# Designing a minibinder against HsaB

The target was HsaB, the reductase subunit of a flavin-dependent monooxygenase from Mycobacteriales.

Target sequence: MTNAFSTHVLRDAYGRHPAGVVFVGAFVDGEPCGLTASSFVPVSLEPALVSFCVQKTSKTWPKLASSRSLGISVLSEGHKNAIRTLSAKSGNRFADVTVTTSDQGAVFVNSCGLWLEGEIDQIVDAGDHVIVVVRLTSVTVHDEEASPVIFYRSACRVLAADIDSAG

Starting binder sequence: NKKKKKKKEKLLRKLKKVMEKYGVDEEIIEMLLKELKKNADTAEQMIRYIKNMGKFYGFDPKVVAELIKVIEENQ

Predicted structure:
């Protein structure tokens, strides 16, 4: 049986699941390199594992996977307009953001509430993607940074204020 | 130096032959060799990359094992 769903139907359906957006980056061949993903999932507390998905056709992943250490940045609402540039393959990928590189070669996007650093633990075959499981080596929480950007119905959104109780 | 560069080039040719023997797609072979040439200088780095990319592209474990053996034998 071939796939009974059109790609458009699945993308629309999947877009109804709200998700954060992460940037996964490393310093490779003398420059920052990375990809964005809306498939980030925390996996395990002990050992500390997180995951994200990568298309098997990715031209960026083979480059990124050459680094031992990967940086994962949870993008903030201030990055809403920068995500298209970060997702492009052009040499201007970092034109709208600034980055920090760790001693181990991980690349992070600045002005994020959360940075995670880690090493590939496992790569799991999953149809037209793989799931990359990363074992964390460092966690940095930036309490003062803006709220995350949310990917929902094919657009980047921001969180609303909390609903007050009746006062 | 010239000796290390020449030794690495010979290693890359051996890795290419193994991948061709097992019918790995030529575009994948070219990309893997490019990244090994540019971004992997030690046997440890090469082996890590081959293990990860073998899983990414779904290589048979025996293909990955043979590639690792070639790297280890050419240290």

Every structure and effect on binding described here was computed rather than measured, and is at best a reasonable guess.

## Binder helices 2 and 3 on the target surface

The first mutant combined Y49F+Y57E in helix 3. Binder Y49 had rested against target P62, A65 and S66 and hydrogen-bonded to the P62 backbone, while Y57 had only grazed target K56 and P62. The pair was expected to lower affinity sharply relative to the starting design, which remained the baseline. The mutant could not be placed reliably on the target. Losing the hydroxyl at 49 or putting a charge at 57 might have been responsible, but this mutant could not separate the two.

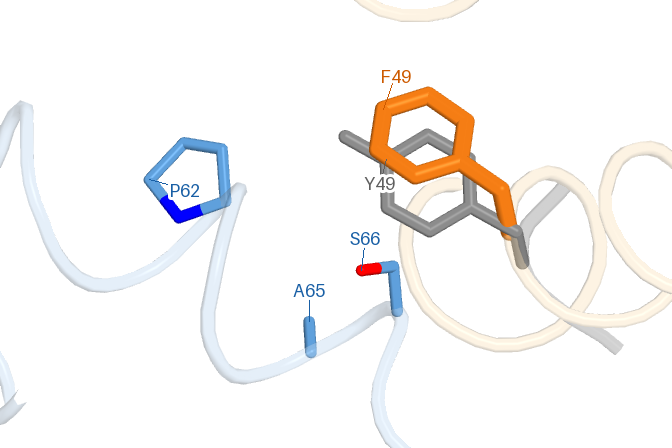
Binder Y49F beside target P62, A65 and S66, with the old side chain in gray, the new one in orange and target residues in blue. Dashes in these pictures mark polar contacts in a single prediction; a bond that most other predictions lack is treated as absent in the text.

E35D shortened a helix 2 glutamate that had lain against target K63. The binder bearing it fell far short of the baseline in predicted binding, and no dependable bound structure emerged. Aspartate keeps the charge but has one methylene fewer, which suggested that reach or nonpolar surface mattered here and that negative charge alone was not enough.

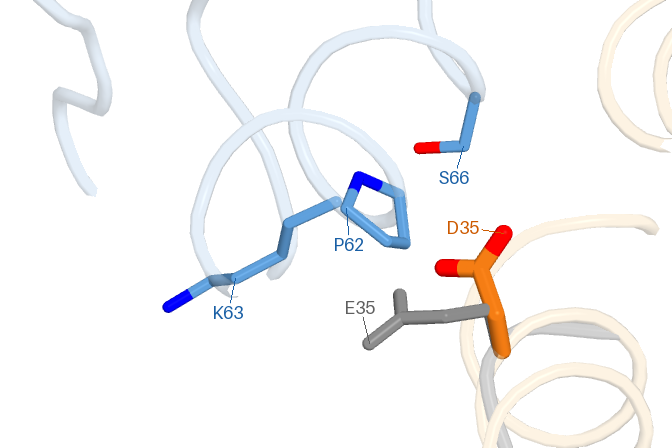
Binder E35D, overlaid on the baseline pose, with target P62, K63 and S66.

K55W put a large aromatic ring in place of a helix 3 lysine that had touched target I123. For this binder, the change was predicted to hinder binding, and it was dropped. The tryptophan reached target Q122 as well as I123, and binder N39 gained contact with target V28, but binder N52 lost its contact with I123. The bulky ring may have made room for itself at the expense of its neighbor one turn away.

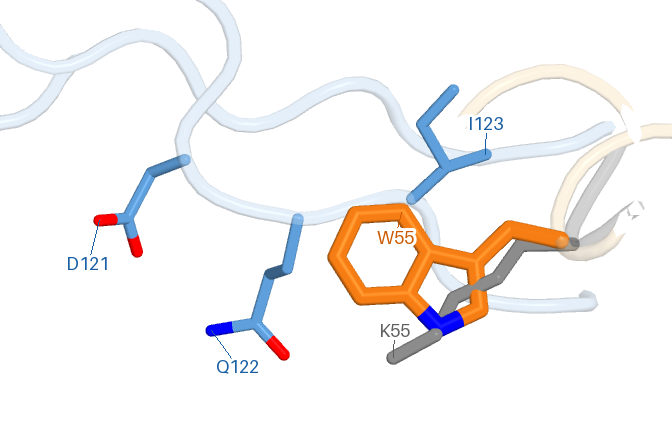
Binder K55W with target D121, Q122 and I123.

E27Y+Y49V changed both helices. Binder E27, in helix 2, had formed a salt bridge with target K59, and Y49 had covered target P62, A65 and S66. This mutant was modelled to bind far worse, with its position on the target left uncertain. Tyrosine cannot form the salt bridge, and valine is much shorter than the ring it replaced, so either change or both could have been costly.

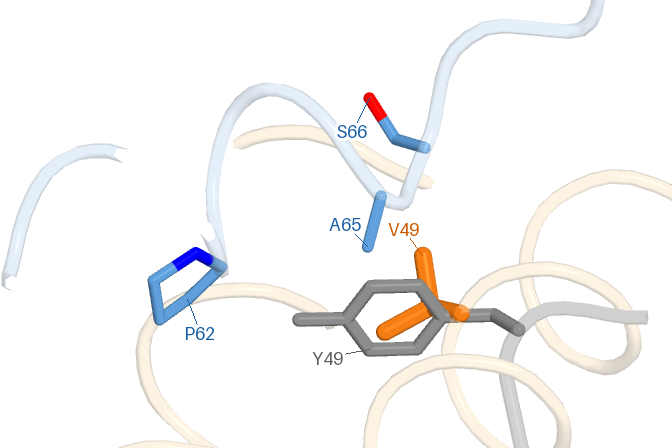
Binder Y49V with target P62, A65 and S66.

F56Y added a hydroxyl to the helix 3 phenylalanine that had nestled among target V54, K56, W61 and V130. Placed in the baseline, it appeared strongly unfavorable to predicted binding, and the complex was too uncertain to read. The likely reason was that a snug, largely nonpolar pocket offered the hydroxyl neither space nor a good hydrogen-bond partner.

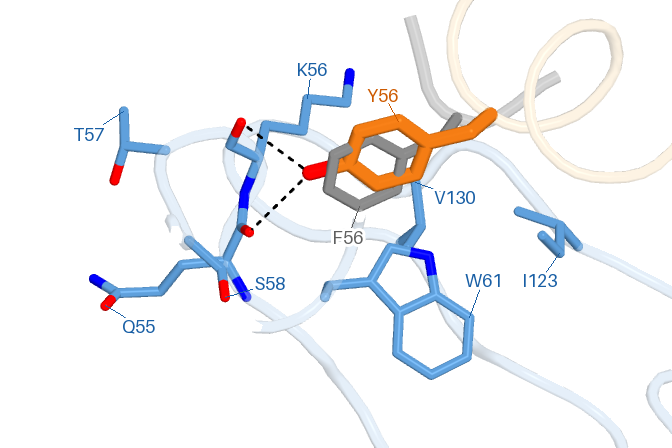
Binder F56Y among target residues including K56, W61, I123 and V130.

## Around target D29, K63 and the nonpolar patch

K38N+N52H replaced a helix 2 lysine that had made a salt bridge with target D29, along with a helix 3 asparagine that had sat against target I120 and I123. Predicted affinity improved, and this mutant became the baseline. Binder N38 made only glancing contact with target D29, which now accepted a hydrogen bond from binder N39 and lay near the like charge of binder E35. H52 kept both isoleucine contacts. Its flat ring may have covered them better than the amide had, although neither change was tested alone.

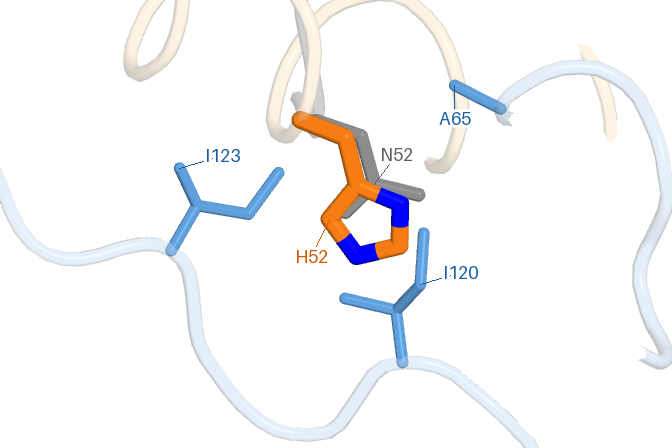
Binder N52H with target A65, I120 and I123.

E35I+N38M made two helix 2 positions nonpolar. Binder E35 had touched target K63 and sat near the negative charge of target D29, which N38 had only brushed. The pair was expected to leave affinity essentially intact and was not carried forward. I35 met target P62 and K63, M38 still hardly reached D29, and binder M53 lost contact with target W61. Small gains and losses may have cancelled.

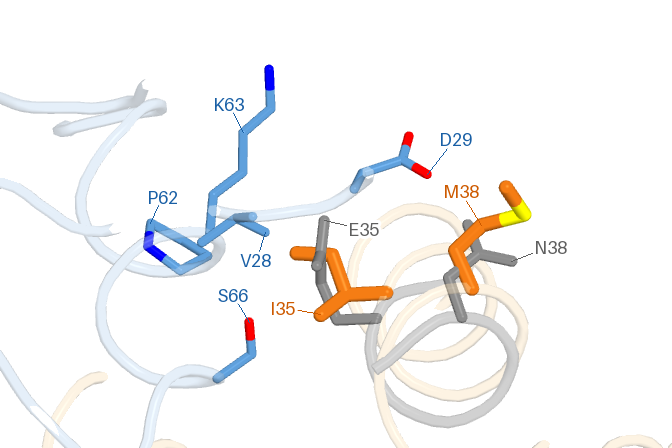
Binder E35I+N38M with target V28, D29, P62, K63 and S66.

H52F exchanged the binder histidine lying over target I120 and I123 for a purely nonpolar ring. In the prediction, the binder bearing it underperformed the baseline by a wide margin, and no trustworthy arrangement of the two proteins was found. Phenylalanine would ordinarily suit two isoleucines, so the contacts did not explain this result. The smaller size or the polarity of histidine may have mattered.

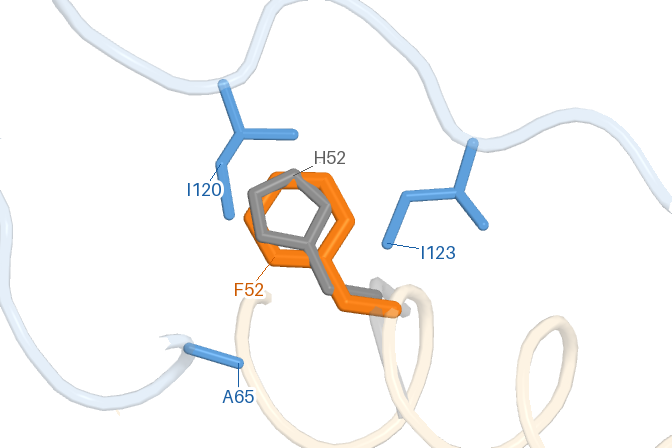
Binder H52F with target A65, I120 and I123.

E35K+F56Q reversed the binder charge beside target K63 and D29 and removed the ring that had contacted target V54, Q55, K56, W61 and V130. Together the changes were computed to hinder binding severely, and the binding mode was unresolved. Glutamine was probably a poor filler for the nonpolar pocket, and lysine might have been repelled by K63, but their shares of the loss were unknown.

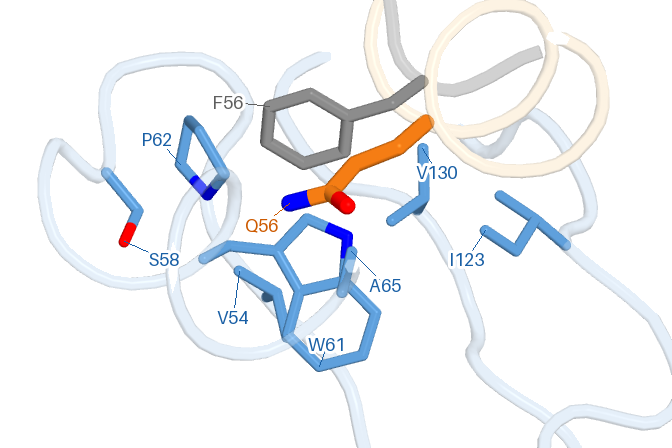
Binder F56Q, overlaid on the baseline pose, with target residues including V54, W61, P62 and V130.

E35L, on its own, placed leucine where the binder glutamate had leaned on target K63 near D29. This mutant was predicted to bind the target much worse, and it yielded no reliable complex. The baseline contacts offered no clear explanation, since leucine removed a possible charge repulsion and the similar isoleucine had been tolerated alongside N38M.

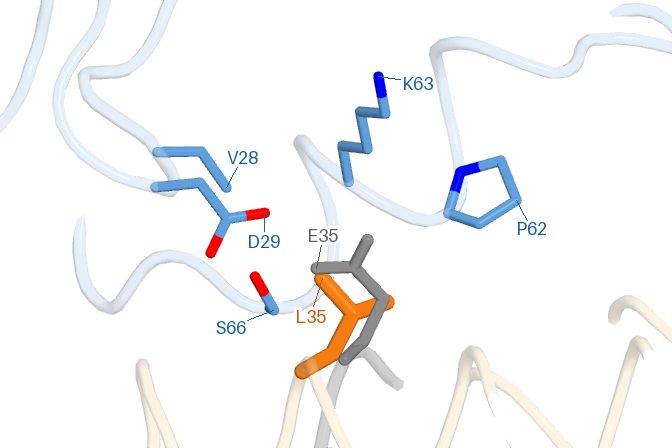
Binder E35L with target V28, D29, P62, K63 and S66.

H52Y+F56Y introduced two tyrosines into helix 3, one where histidine had met target I120 and I123, the other where phenylalanine had filled the pocket by target W61 and V130. In the baseline, the combination seemed highly unfavorable to modelled binding. No new contacts could be assigned with confidence. The result agreed with the earlier F56Y and H52F mutants, though F56Y might have accounted for it without any contribution from position 52.

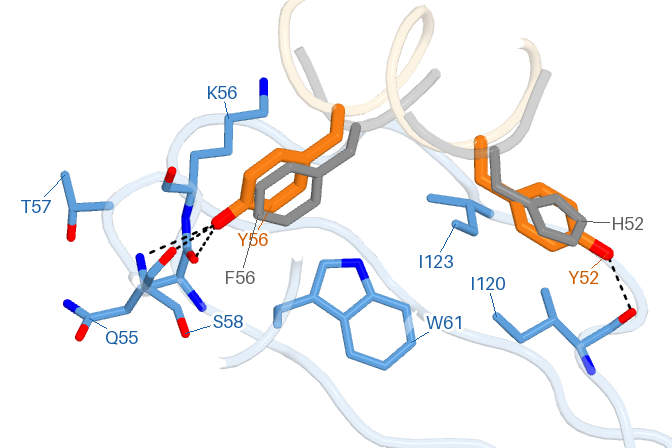
Binder H52Y+F56Y with target residues including K56, W61, I120 and I123.

H52F+M53Y altered adjacent helix 3 residues, of which H52 had touched target I120 and I123, and M53 target W61 and P62. Computed affinity was greatly reduced, and the binder had no well-defined place on the target. Because H52F alone had already produced a large predicted loss, little could be learned about whether a rigid tyrosine could replace the flexible methionine.

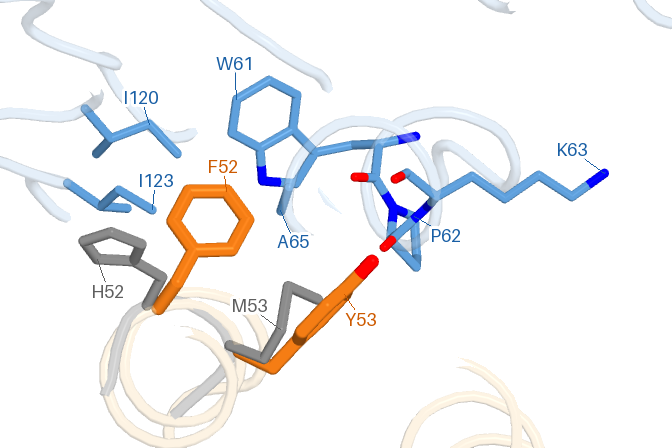
Binder H52F+M53Y, overlaid on the baseline pose, with target residues including W61, P62, I120 and I123.

## The binder loop and the helices flanking target S66

A40L enlarged an alanine in the loop between binder helices 2 and 3, where it had made no lasting contact with the target. The change was expected to raise affinity, and it entered the baseline. L40 reached target S66, and binder E35 gained a hydrogen bond to the same serine, while binder M31 lost contact with target P62. The longer side chain probably helped by extending the interface to surface that alanine could not reach.

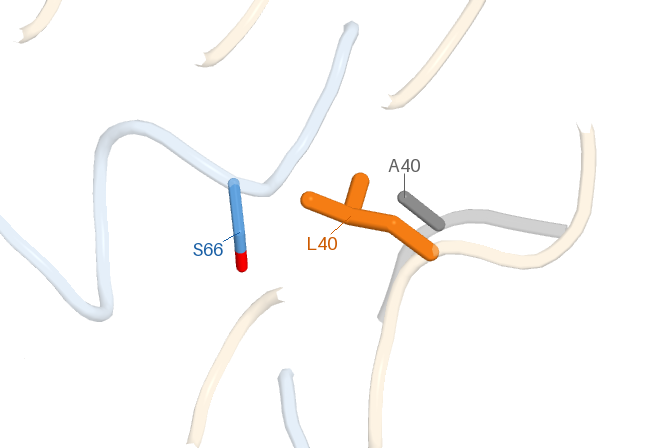
Binder A40L with target S66.

K6I+E35L changed a helix 1 lysine that had no persistent target contact, together with the glutamate that had touched target K63 and hydrogen-bonded to S66. The binder bearing both was predicted to perform like the baseline, so neither was kept. I6 did not engage the target, whereas L35 lay against target P62, K63 and S66. Binder M31 and F56 gained contact with P62, but M53 lost target W61 and F56 lost target V54. Leucine at 35 was thus tolerated here, perhaps because L40 now supported this region, although a role for K6I could not be excluded.

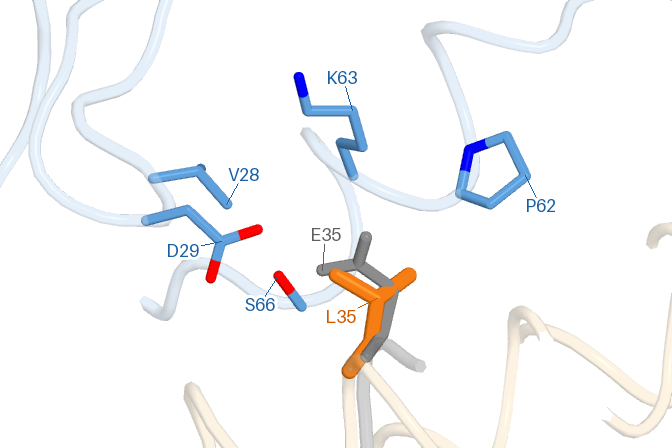
Binder E35L, from K6I+E35L, with target V28, D29, P62, K63 and S66.

E35L+K55V again replaced the binder glutamate at target K63 and S66, this time along with the helix 3 lysine that had rested on target I123. Affinity was predicted to improve, and both changes joined the baseline. L35 again covered target P62, K63 and S66, and V55 touched target I123 and D125. The shifts at binder M31, M53 and F56 recurred. In addition, binder R48 gained a hydrogen bond to the target I120 backbone, and binder E44 lost its salt bridge with target R68. Comparison with the previous mutant suggested that a compact valine suited the I123 surface, but K55V was never tested alone, so the gain belonged to the pair.

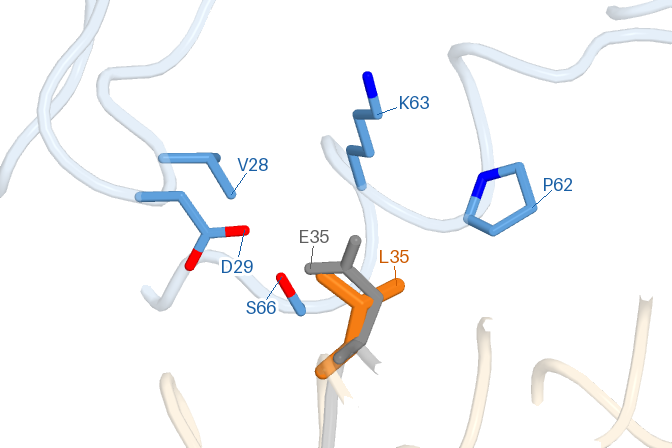
Binder E35L, from E35L+K55V, with target V28, D29, P62, K63 and S66.

Y49F alone removed the hydroxyl from the binder tyrosine that had hydrogen-bonded to the target P62 backbone and lain against A65 and S66. In this baseline it seemed inconsequential for predicted binding, and tyrosine was retained. F49 preserved the contacts with A65 and S66, which implied that the ring mattered more than the hydrogen bond. That cast suspicion on Y57E in the first mutant, though the surrounding sequence had since changed.

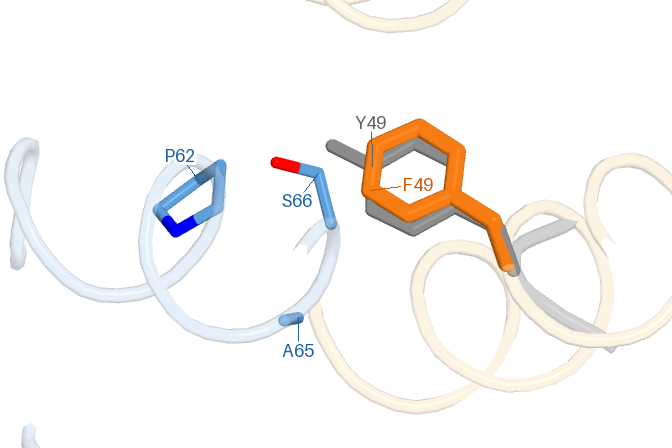
Binder Y49F as a single change, with target P62, A65 and S66.

## The whole interface

The best design overall carried E35L+K38N+A40L+N52H+K55V. It was predicted to bind far better than the starting design, and its interface was modelled with confidence.

Final binder sequence: NKKKKKKKEKLLRKLKKVMEKYGVDEEIIEMLLKLLKNNLDTAEQMIRYIKHMGVFYGFDPKVVAELIKVIEENQ

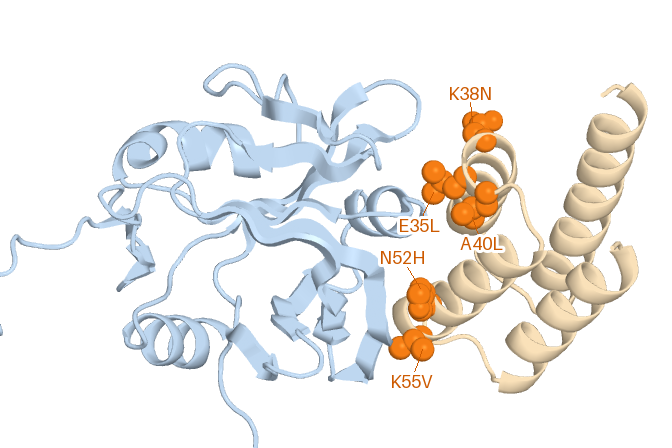
The whole final complex, with the target in pale blue, the binder in pale orange and side chains that differ from the start as orange spheres.

## What HsaB wanted from a binder

The predictions favored a largely nonpolar face on helix 3. Binder F56 sat by target W61 and V130, H52 covered target I120 and I123, and the compact V55 met target I123 and D125. Position 49 accepted either tyrosine or phenylalanine against target A65 and S66, while binder M31, M53 and Y57 gathered around target P62.

They also favored leucine at loop position 40, against target S66. Leucine at binder position 35 fared well only in designs that already had L40. Polar contacts completed the interface, with binder E27 pairing with target K59, binder N39 with target D29, and binder R48 with the target I120 backbone. The salt bridges from binder K38 and E44 appeared dispensable.

Among single changes, the predictions argued against tyrosine at 56, phenylalanine at 52, tryptophan at 55 and aspartate at 35. Y57E, E27Y, Y49V, E35K, F56Q, H52Y and M53Y occurred only in pairs with poor predicted binding, so the case for avoiding each was less certain.